The surface covered by the binder, a nanobody, lies on a tail fiber assembly protein from Serratia. It is made largely of loops and short helical stretches, where exposed backbone runs beside aromatic and aliphatic side chains.

Target sequence: MIMKNLKNLKQYTPNEPALGTTVAYLRDEGGNDWYESQKDFSADTVKVAYDADGIIWAVARDVSMLWPINLSVAEVSEKSAPRKLSDTGTWVFNDEKIIPRTYTKEEYKAQAQAQKELLLDEANKKPRLGKLN

Starting binder: QVQLQESGGGLVQAGGSLRLSCAVSGSSFIIRLTDWYRQAPGKQRELVASLSSDGSTDYADSVKGRFTITRDNAKNTVYLQMNSLKPEDTAVYYCHAIVRELDSPGLQRLYWGQGTQVTVSS

Predicted complex (target, then binder):
Amino acid sequence: MIMKNLKNLKQYTPNEPALGTTVAYLRDEGGNDWYESQKDFSADTVKVAYDADGIIWAVARDVSMLWPINLSVAEVSEKSAPRKLSDTGTWVFNDEKIIPRTYTKEEYKAQAQAQKELLLDEANKKPRLGKLN
Amino acid sequence: QVQLQESGGGLVQAGGSLRLSCAVSGSSFIIRLTDWYRQAPGKQRELVASLSSDGSTDYADSVKGRFTITRDNAKNTVYLQMNSLKPEDTAVYYCHAIVRELDSPGLQRLYWGQGTQVTVSS
């Protein structure tokens, strides 16, 4: 089977919005609508949304759970999906494969600074988090 | 099913600060994107600040360094902190969001608040 890979989905306003004017729409580089393109993905694959560097920011088995604004979406077989695959920026989609991300020295420095600031915030309070995605 | 309610607008002297709030309420939802727009009399509505679900932000050039968008996940509330206000910032400020309602088929819906007036006097 051909594995689907939609490139660079952007928000747009259709001339005749099939799902109504109160719905947000995306289209890929070829002008293919996101809602219509969802039916082209296999039900039993893992879908990943990835950025221009290939970093994965969303993962779902149900493609309709993704909102890949300013991202690309690919599917891989369940066997090809790493067991610890996550949407936390630690995995890369590269040439039809999902591999662990490697970080530059600058990125490691930024991660260390962000962790320091997070620990400082947690020491000040422990807020209850709502649902955001 | 989802409602956006702005608050925090008002009259402030130039150089002052205001904090706008946008409370998102409703049944089971995921917020994909939250924006602040503004519209001055006789002008087109313009994007001021946006906050994506991954925490990334973007700002209009005219407000960079003065305005900060943040969120409180526990309250489902997005804030616009406006510092060093100028008369040119006078406008109606609108909250806007893209929301996935978990009770409905995979659609991402657009919601607008009713707007809150900010007036900056010289």
């Amino acid at each position: 089977m051909i594995m689907k890979n939609l490139k660079n989905l952007k928000q747009y306003t259709p001339n005749e919005p099939a799902l109504g004017t109160t719905v947000a729409y995306l289209r890929d580089e070829g002008g293919n609508d996101w809602y219509e393109s969802q039916k082209d993905f296999s039900a039993d694959t893992v879908k990943v949304a990835y950025d221009a560097d290939g970093i994965i920011w969303a993962v779902a088995r149900d493609v309709s759970m993704l909102w890949p604004i300013n991202l690309s979406v690919a599917e891989v077989s369940e066997k090809s999906a790493p067991r610890k695959l996550s949407d936390t920026g630690t995995w890369v989609f590269n040439d039809e494969k999902i591999i662990p991300r490697t970080y530059t020295k600058e990125e490691y420095k930024a991660q260390a600074q962000a962790q320091k600031e997070l620990l400082l915030d947690e020491a000040n309070k422990k807020p209850r988090l709502g649902k955001l995605n | 099913q989802v409602q956006l309610q702005e608050s925090g607008g008002g009259l402030v002297q130039a150089g002052g600060s205001l904090r706008l709030s946008c409370a998102v309420s409703g049944s089971s939802f995921i917020i994909r994107l939250t924006d602040w727009y503004r519209q001055a009399p006789g002008k087109q509505r313009e994007l001021v600040a946006s906050l994506s679900s991954d925490g990334s932000t973007d700002y209009a050039d005219s407000v960079k360094g003065r305005f900060t968008i943040t969120r409180d996940n526990a309250k489902n509330t997005v804030y616009l902190q406006m510092n060093s206000l100028k008369p040119e910032d006078t406008a109606v400020y609108y909250c806007h969001a893209i929301v996935r309602e978990l009770d409905s088929p995979g659609l991402q819906r657009l919601y607008w608040g009713q707007g809150t007036q900010v007036t900056v006097s010289s």

All structures and binding changes described here are computed, and none is confirmed by measurement. Numbering is sequential along each chain rather than by an antibody scheme. Each mutant is made from, and compared with, the reference: the best design so far, initially the starting binder.

## Mutant 1

With tyrosine in place of Ile31, threonine in place of Leu102 and proline in place of Leu107, the interface is predicted to become much weaker. No reliable bound arrangement emerges. Of the original residues, only Leu107 in CDR3 makes steady contact, against target Tyr35. Proline may distort this loop, but its effect cannot be separated from the others.

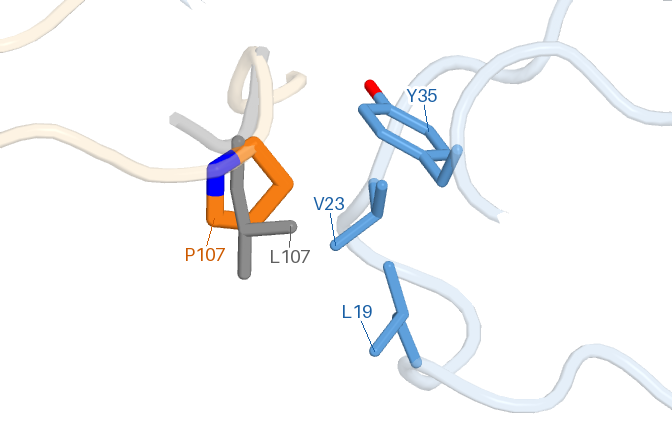
Proline in place of Leu107 near target Leu19, Val23 and Tyr35, with the old side chain gray, the new one orange and target residues blue. Here and below, any dashes link polar atoms that lie close in one sampled model; the text counts only contacts that most of the models share.

## Mutant 2

Carrying histidine in place of Gly106 and glutamate in place of Leu110, the modelled complex appears far less stable than the reference. The binder cannot be placed with confidence. Gly106 only grazes the target, whereas Leu110 lies against target Thr22, Val23 and Ala24 and bonds backbone to backbone with Thr22. A charge may be costly on this mostly nonpolar patch.

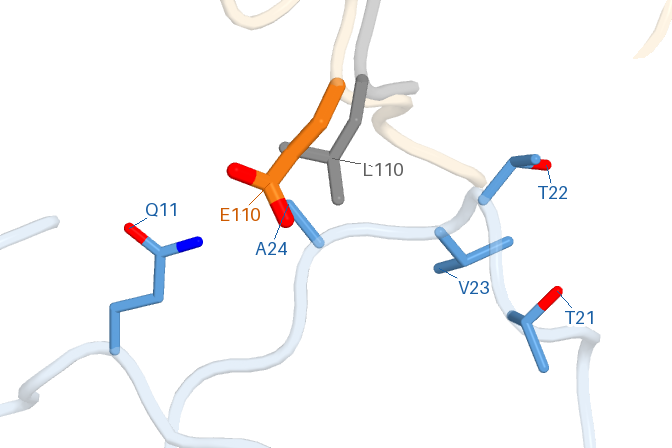
Glutamate in place of Leu110 near target Thr22, Val23 and Ala24.

## Mutant 3

In predicted binding, tyrosine in place of Ser53 and leucine in place of Ile98 make the binder inferior to the reference. Tyr53 in CDR2 merely brushes the target. In CDR3, Ile98 rests on target Ala24 and Trp67, but leucine retains only Trp67. The binder shifts: Leu107 and Arg109 gain target Val23, while Arg32 leaves target Trp67 and Leu110 loses packing on target Thr22 and Val23.

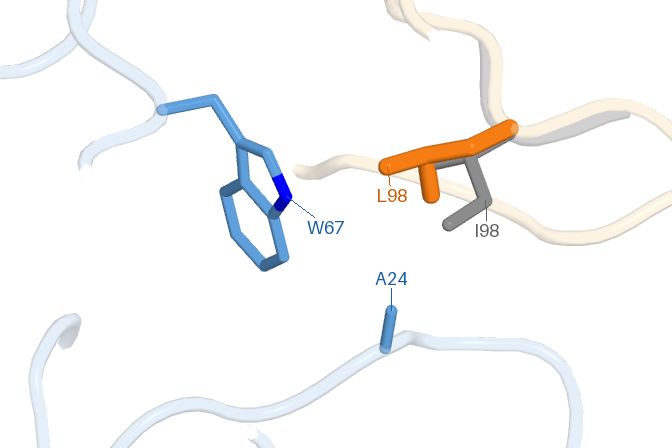
Leucine in place of Ile98 near target Ala24 and Trp67, with the old binder overlaid on the new pose.

## Mutant 4

With leucine in place of Arg32, tyrosine in place of Asp54 and histidine in place of Gly106, the predicted interface is about as strong as before. Position 32 in CDR1 keeps target Trp67 but loses its hydrogen bond to the target's Met65 backbone. Tyr54 reaches target Trp57 and Leu71, where aspartate has no steady contact, and His106 hydrogen-bonds to target Ser64. Gains and losses may cancel as the binder shifts. The tolerance of His106 here casts suspicion on Glu110 in mutant 2.

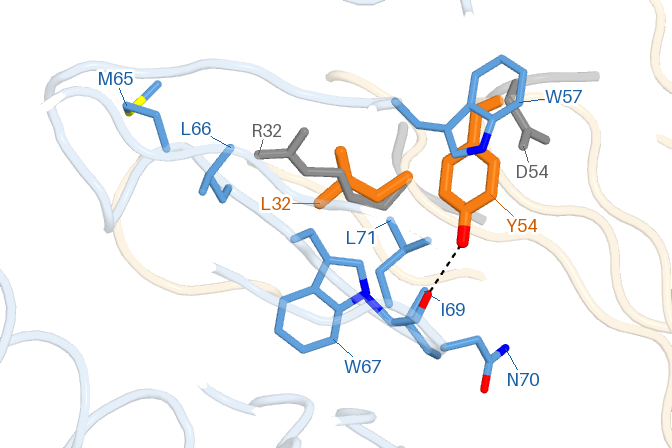
Leucine in place of Arg32 and tyrosine in place of Asp54 near target Trp57, Met65, Trp67 and Leu71.

## Mutant 5

Carrying leucine in place of Arg100 and arginine in place of Leu110, the computed complex appears much less stable. Its geometry is uncertain. Leucine cannot reproduce the side-chain hydrogen bond from Arg100 to the target's Ser64 backbone, and position 110 again receives a charge. Either change could be responsible.

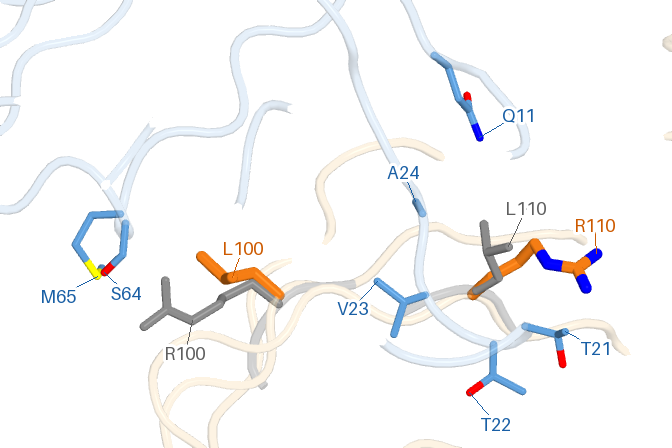
Arginine in place of Leu110 and leucine in place of Arg100, overlaid on the earlier pose, near target Thr22, Val23, Ser64 and Met65.

## Mutant 6

Leucine in place of Ile98, on its own, makes the binder far inferior in predicted binding. No dependable pose is found. Since these residues are isomers, shape is the likely cause: branching at the β-carbon may suit the space against target Ala24 and Trp67, or support the local backbone.

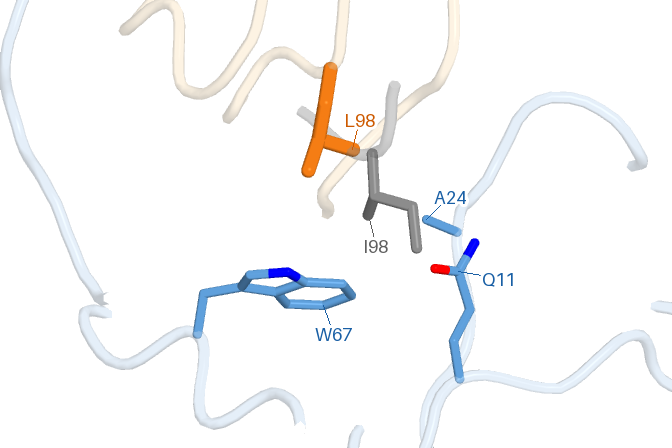
Leucine in place of Ile98 near target Gln11, Ala24 and Trp67.

## Mutant 7

With threonine in place of Ile30, proline in place of Gln108 and histidine in place of Arg109, the interface is expected to weaken. Position 30 stays out of steady contact. Pro108 keeps the backbone bond to target Ala24 and the contact with Trp67, but only rests against target Tyr35, where Gln108 makes a backbone hydrogen bond. Proline's missing amide hydrogen may matter. His109 adds hydrogen bonds to target Thr22, evidently without compensating, and the shifted Leu110 loses target Val23.

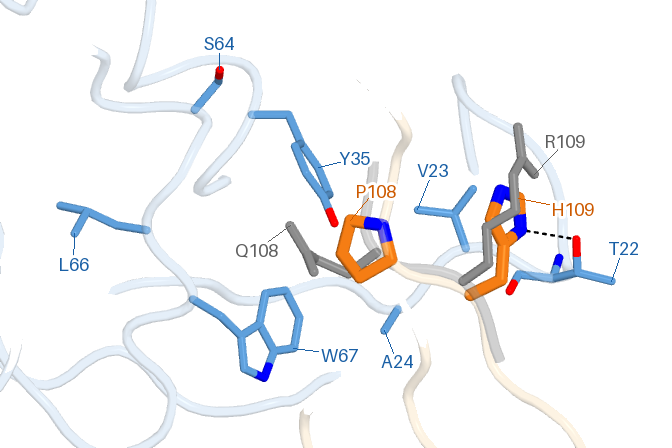
Proline in place of Gln108 and histidine in place of Arg109 near target Thr22, Ala24, Tyr35 and Trp67.

## Mutant 8

Carrying proline in place of Ile98, the modelled complex appears far less stable than the reference. The binder finds no convincing position. Proline probably both constrains the base of CDR3 and fails to replace isoleucine against target Ala24 and Trp67.

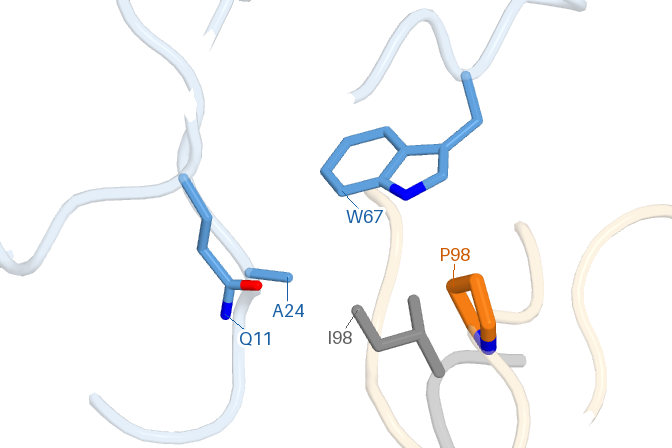
Proline in place of Ile98 near target Gln11, Ala24 and Trp67.

## Mutant 9

In predicted binding, tyrosine in place of Asp54, methionine in place of Gln108 and phenylalanine in place of Leu110 make the binder superior. Tyr54 again meets target Trp57 and Leu71. Met108 preserves the backbone bonds and Trp67 contact of glutamine, while Phe110 keeps leucine's contacts and extends to target Thr21. Broader nonpolar coverage plausibly helps, though no mutation is isolated. This mutant becomes the reference.

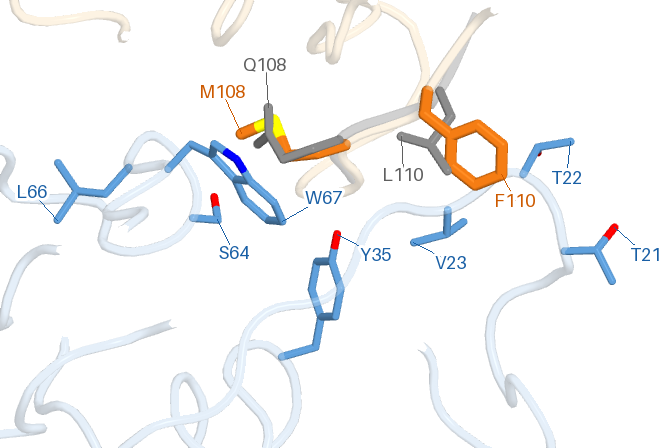
Methionine in place of Gln108 and phenylalanine in place of Leu110 near target Thr21, Thr22, Tyr35 and Trp67.

## Mutant 10

With valine in place of both Ile98 and Leu107, the interface is predicted to become stronger. Val98 retains target Ala24 and Trp67 and, like isoleucine, is β-branched. Leu107 in the reference touches target Leu19 and Tyr35; valine exchanges Tyr35 for Val23. Which mutation supplies the gain is unresolved, and both enter the reference.

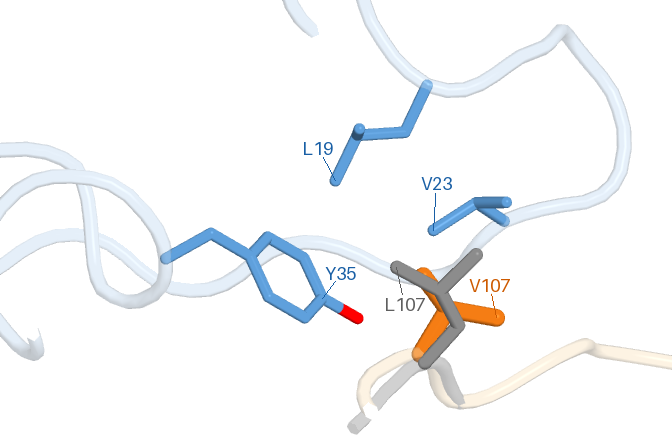
Valine in place of Leu107 near target Leu19, Val23 and Tyr35.

## Mutant 11

Carrying isoleucine in place of Arg32, alanine in place of Tyr54 and leucine in place of Val107, the computed complex appears less stable. Ile32 keeps target Trp67 but forfeits the Met65 backbone bond. Ala54 scarcely reaches target Trp57, whereas Tyr54 in the reference covers Trp57, Ala58, Trp67 and Leu71 and bonds to the Trp67 backbone. Leu107 returns to target Tyr35, and Arg100 loses its bond to target Ser64. These losses probably combine.

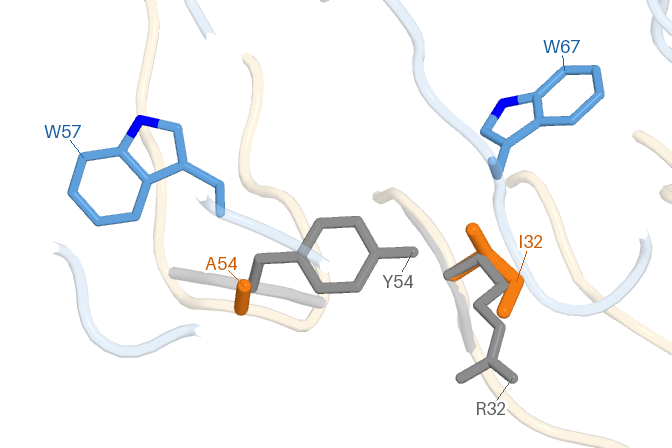
Alanine in place of Tyr54 and isoleucine in place of Arg32 near target Trp57 and Trp67, with the old binder overlaid on the new pose.

## Mutant 12

Histidine in place of Arg100 leaves predicted binding about on par with the reference. Contact with target Met65 persists without the bond to the target's Ser64 backbone, suggesting that this bond is dispensable. Arginine is retained.

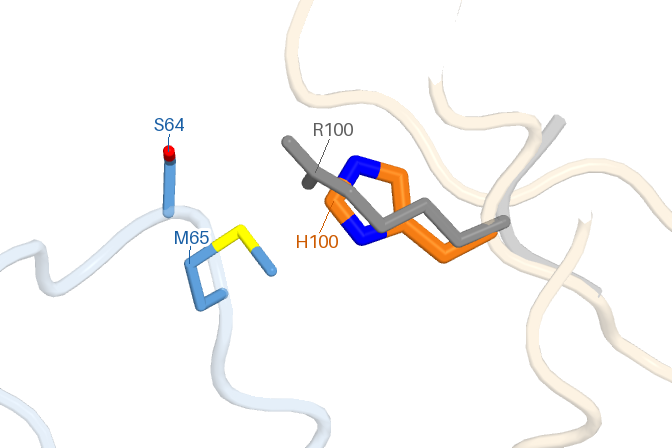
Histidine in place of Arg100 near target Ser64 and Met65.

## Mutant 13

With glutamine in place of Phe110, the predicted interface becomes neither appreciably stronger nor weaker. Glutamine keeps the backbone bond to target Thr22 and still lies against Val23 and Ala24. A new hydrogen bond to the target's Val23 backbone may offset lost packing on Thr21 and Thr22. Neutral polarity thus seems acceptable here, although phenylalanine stays.

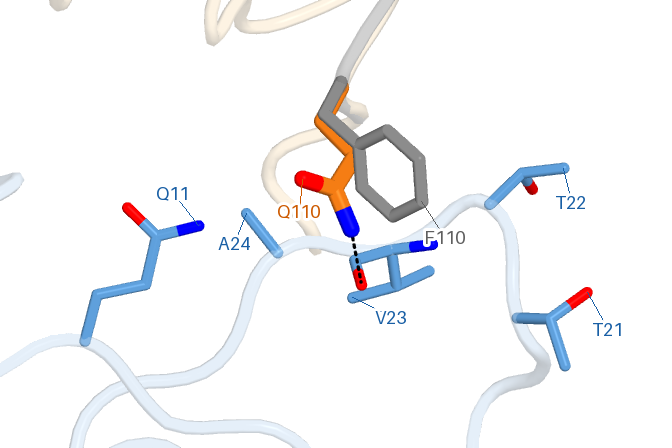
Glutamine in place of Phe110 near target Thr21, Thr22, Val23 and Ala24.

## Mutant 14

Carrying glutamine in place of Leu33, the modelled complex appears more stable than the reference. This CDR1 position trades nonpolar contact with target Ile69 for hydrogen bonds to target Gln11 and Trp67. The amide, able to donate and accept, presumably satisfies polar groups that leucine cannot. This mutant becomes the reference.

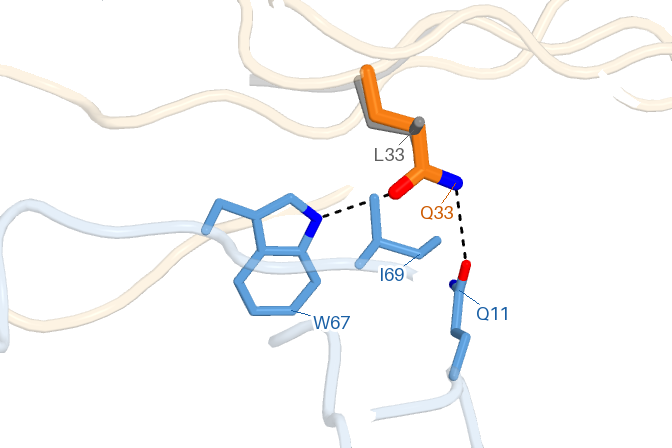
Glutamine in place of Leu33 near target Gln11, Trp67 and Ile69.

## Mutant 15

Lysine in place of Arg32 leaves the binder roughly on par in expected binding. Both residues lie against target Trp67 and hydrogen-bond to the target's Met65 backbone, so a long chain with a basic tip seems sufficient. Arginine is retained.

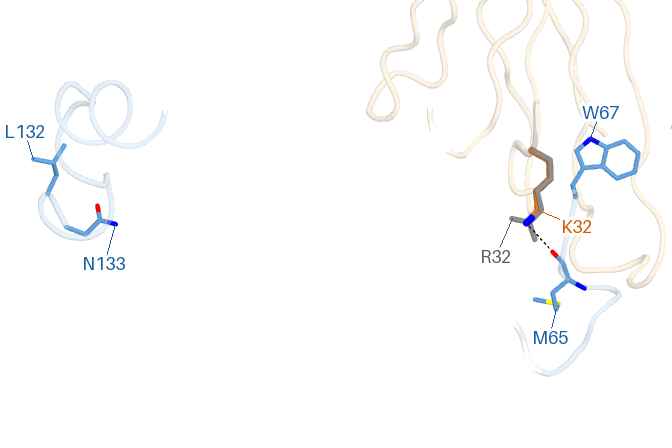
Lysine in place of Arg32 near target Met65 and Trp67.

## The resulting design

Mutant 14 is the best design overall, with a confidently modelled interface and far better predicted binding than the starting binder. It carries Gln33, Tyr54, Val98, Val107, Met108 and Phe110.

Final binder: QVQLQESGGGLVQAGGSLRLSCAVSGSSFIIRQTDWYRQAPGKQRELVASLSSYGSTDYADSVKGRFTITRDNAKNTVYLQMNSLKPEDTAVYYCHAVVRELDSPGVMRFYWGQGTQVTVSS

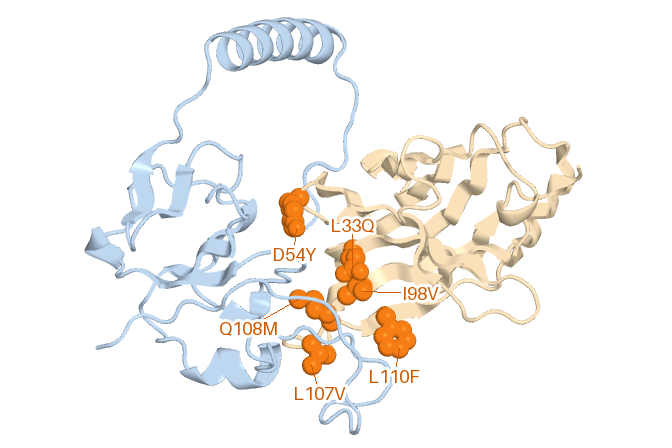
The final complex, with the target pale blue, the binder pale orange and side chains that differ from the start as orange spheres.

The predictions favor a binder that surrounds target Trp67 and pairs its CDR3 backbone with target Thr22 and Ala24. Around Trp67, they favor β-branched valine or isoleucine at binder position 98, hydrogen-bonding glutamine at 33, arginine or lysine at 32, and methionine at 108 with its backbone free to bond to target Tyr35. Tyrosine at 54, against target Trp57 and Leu71, and valine at 107, against target Val23, appear helpful, though neither is tested alone. Position 110 suits an uncharged residue such as phenylalanine or glutamine, and position 100 accepts arginine or histidine against target Met65.

The predictions most clearly disfavor leucine or proline at 98. On the less direct evidence of combined mutations, they also argue against proline at 107 or 108 and either charge at 110.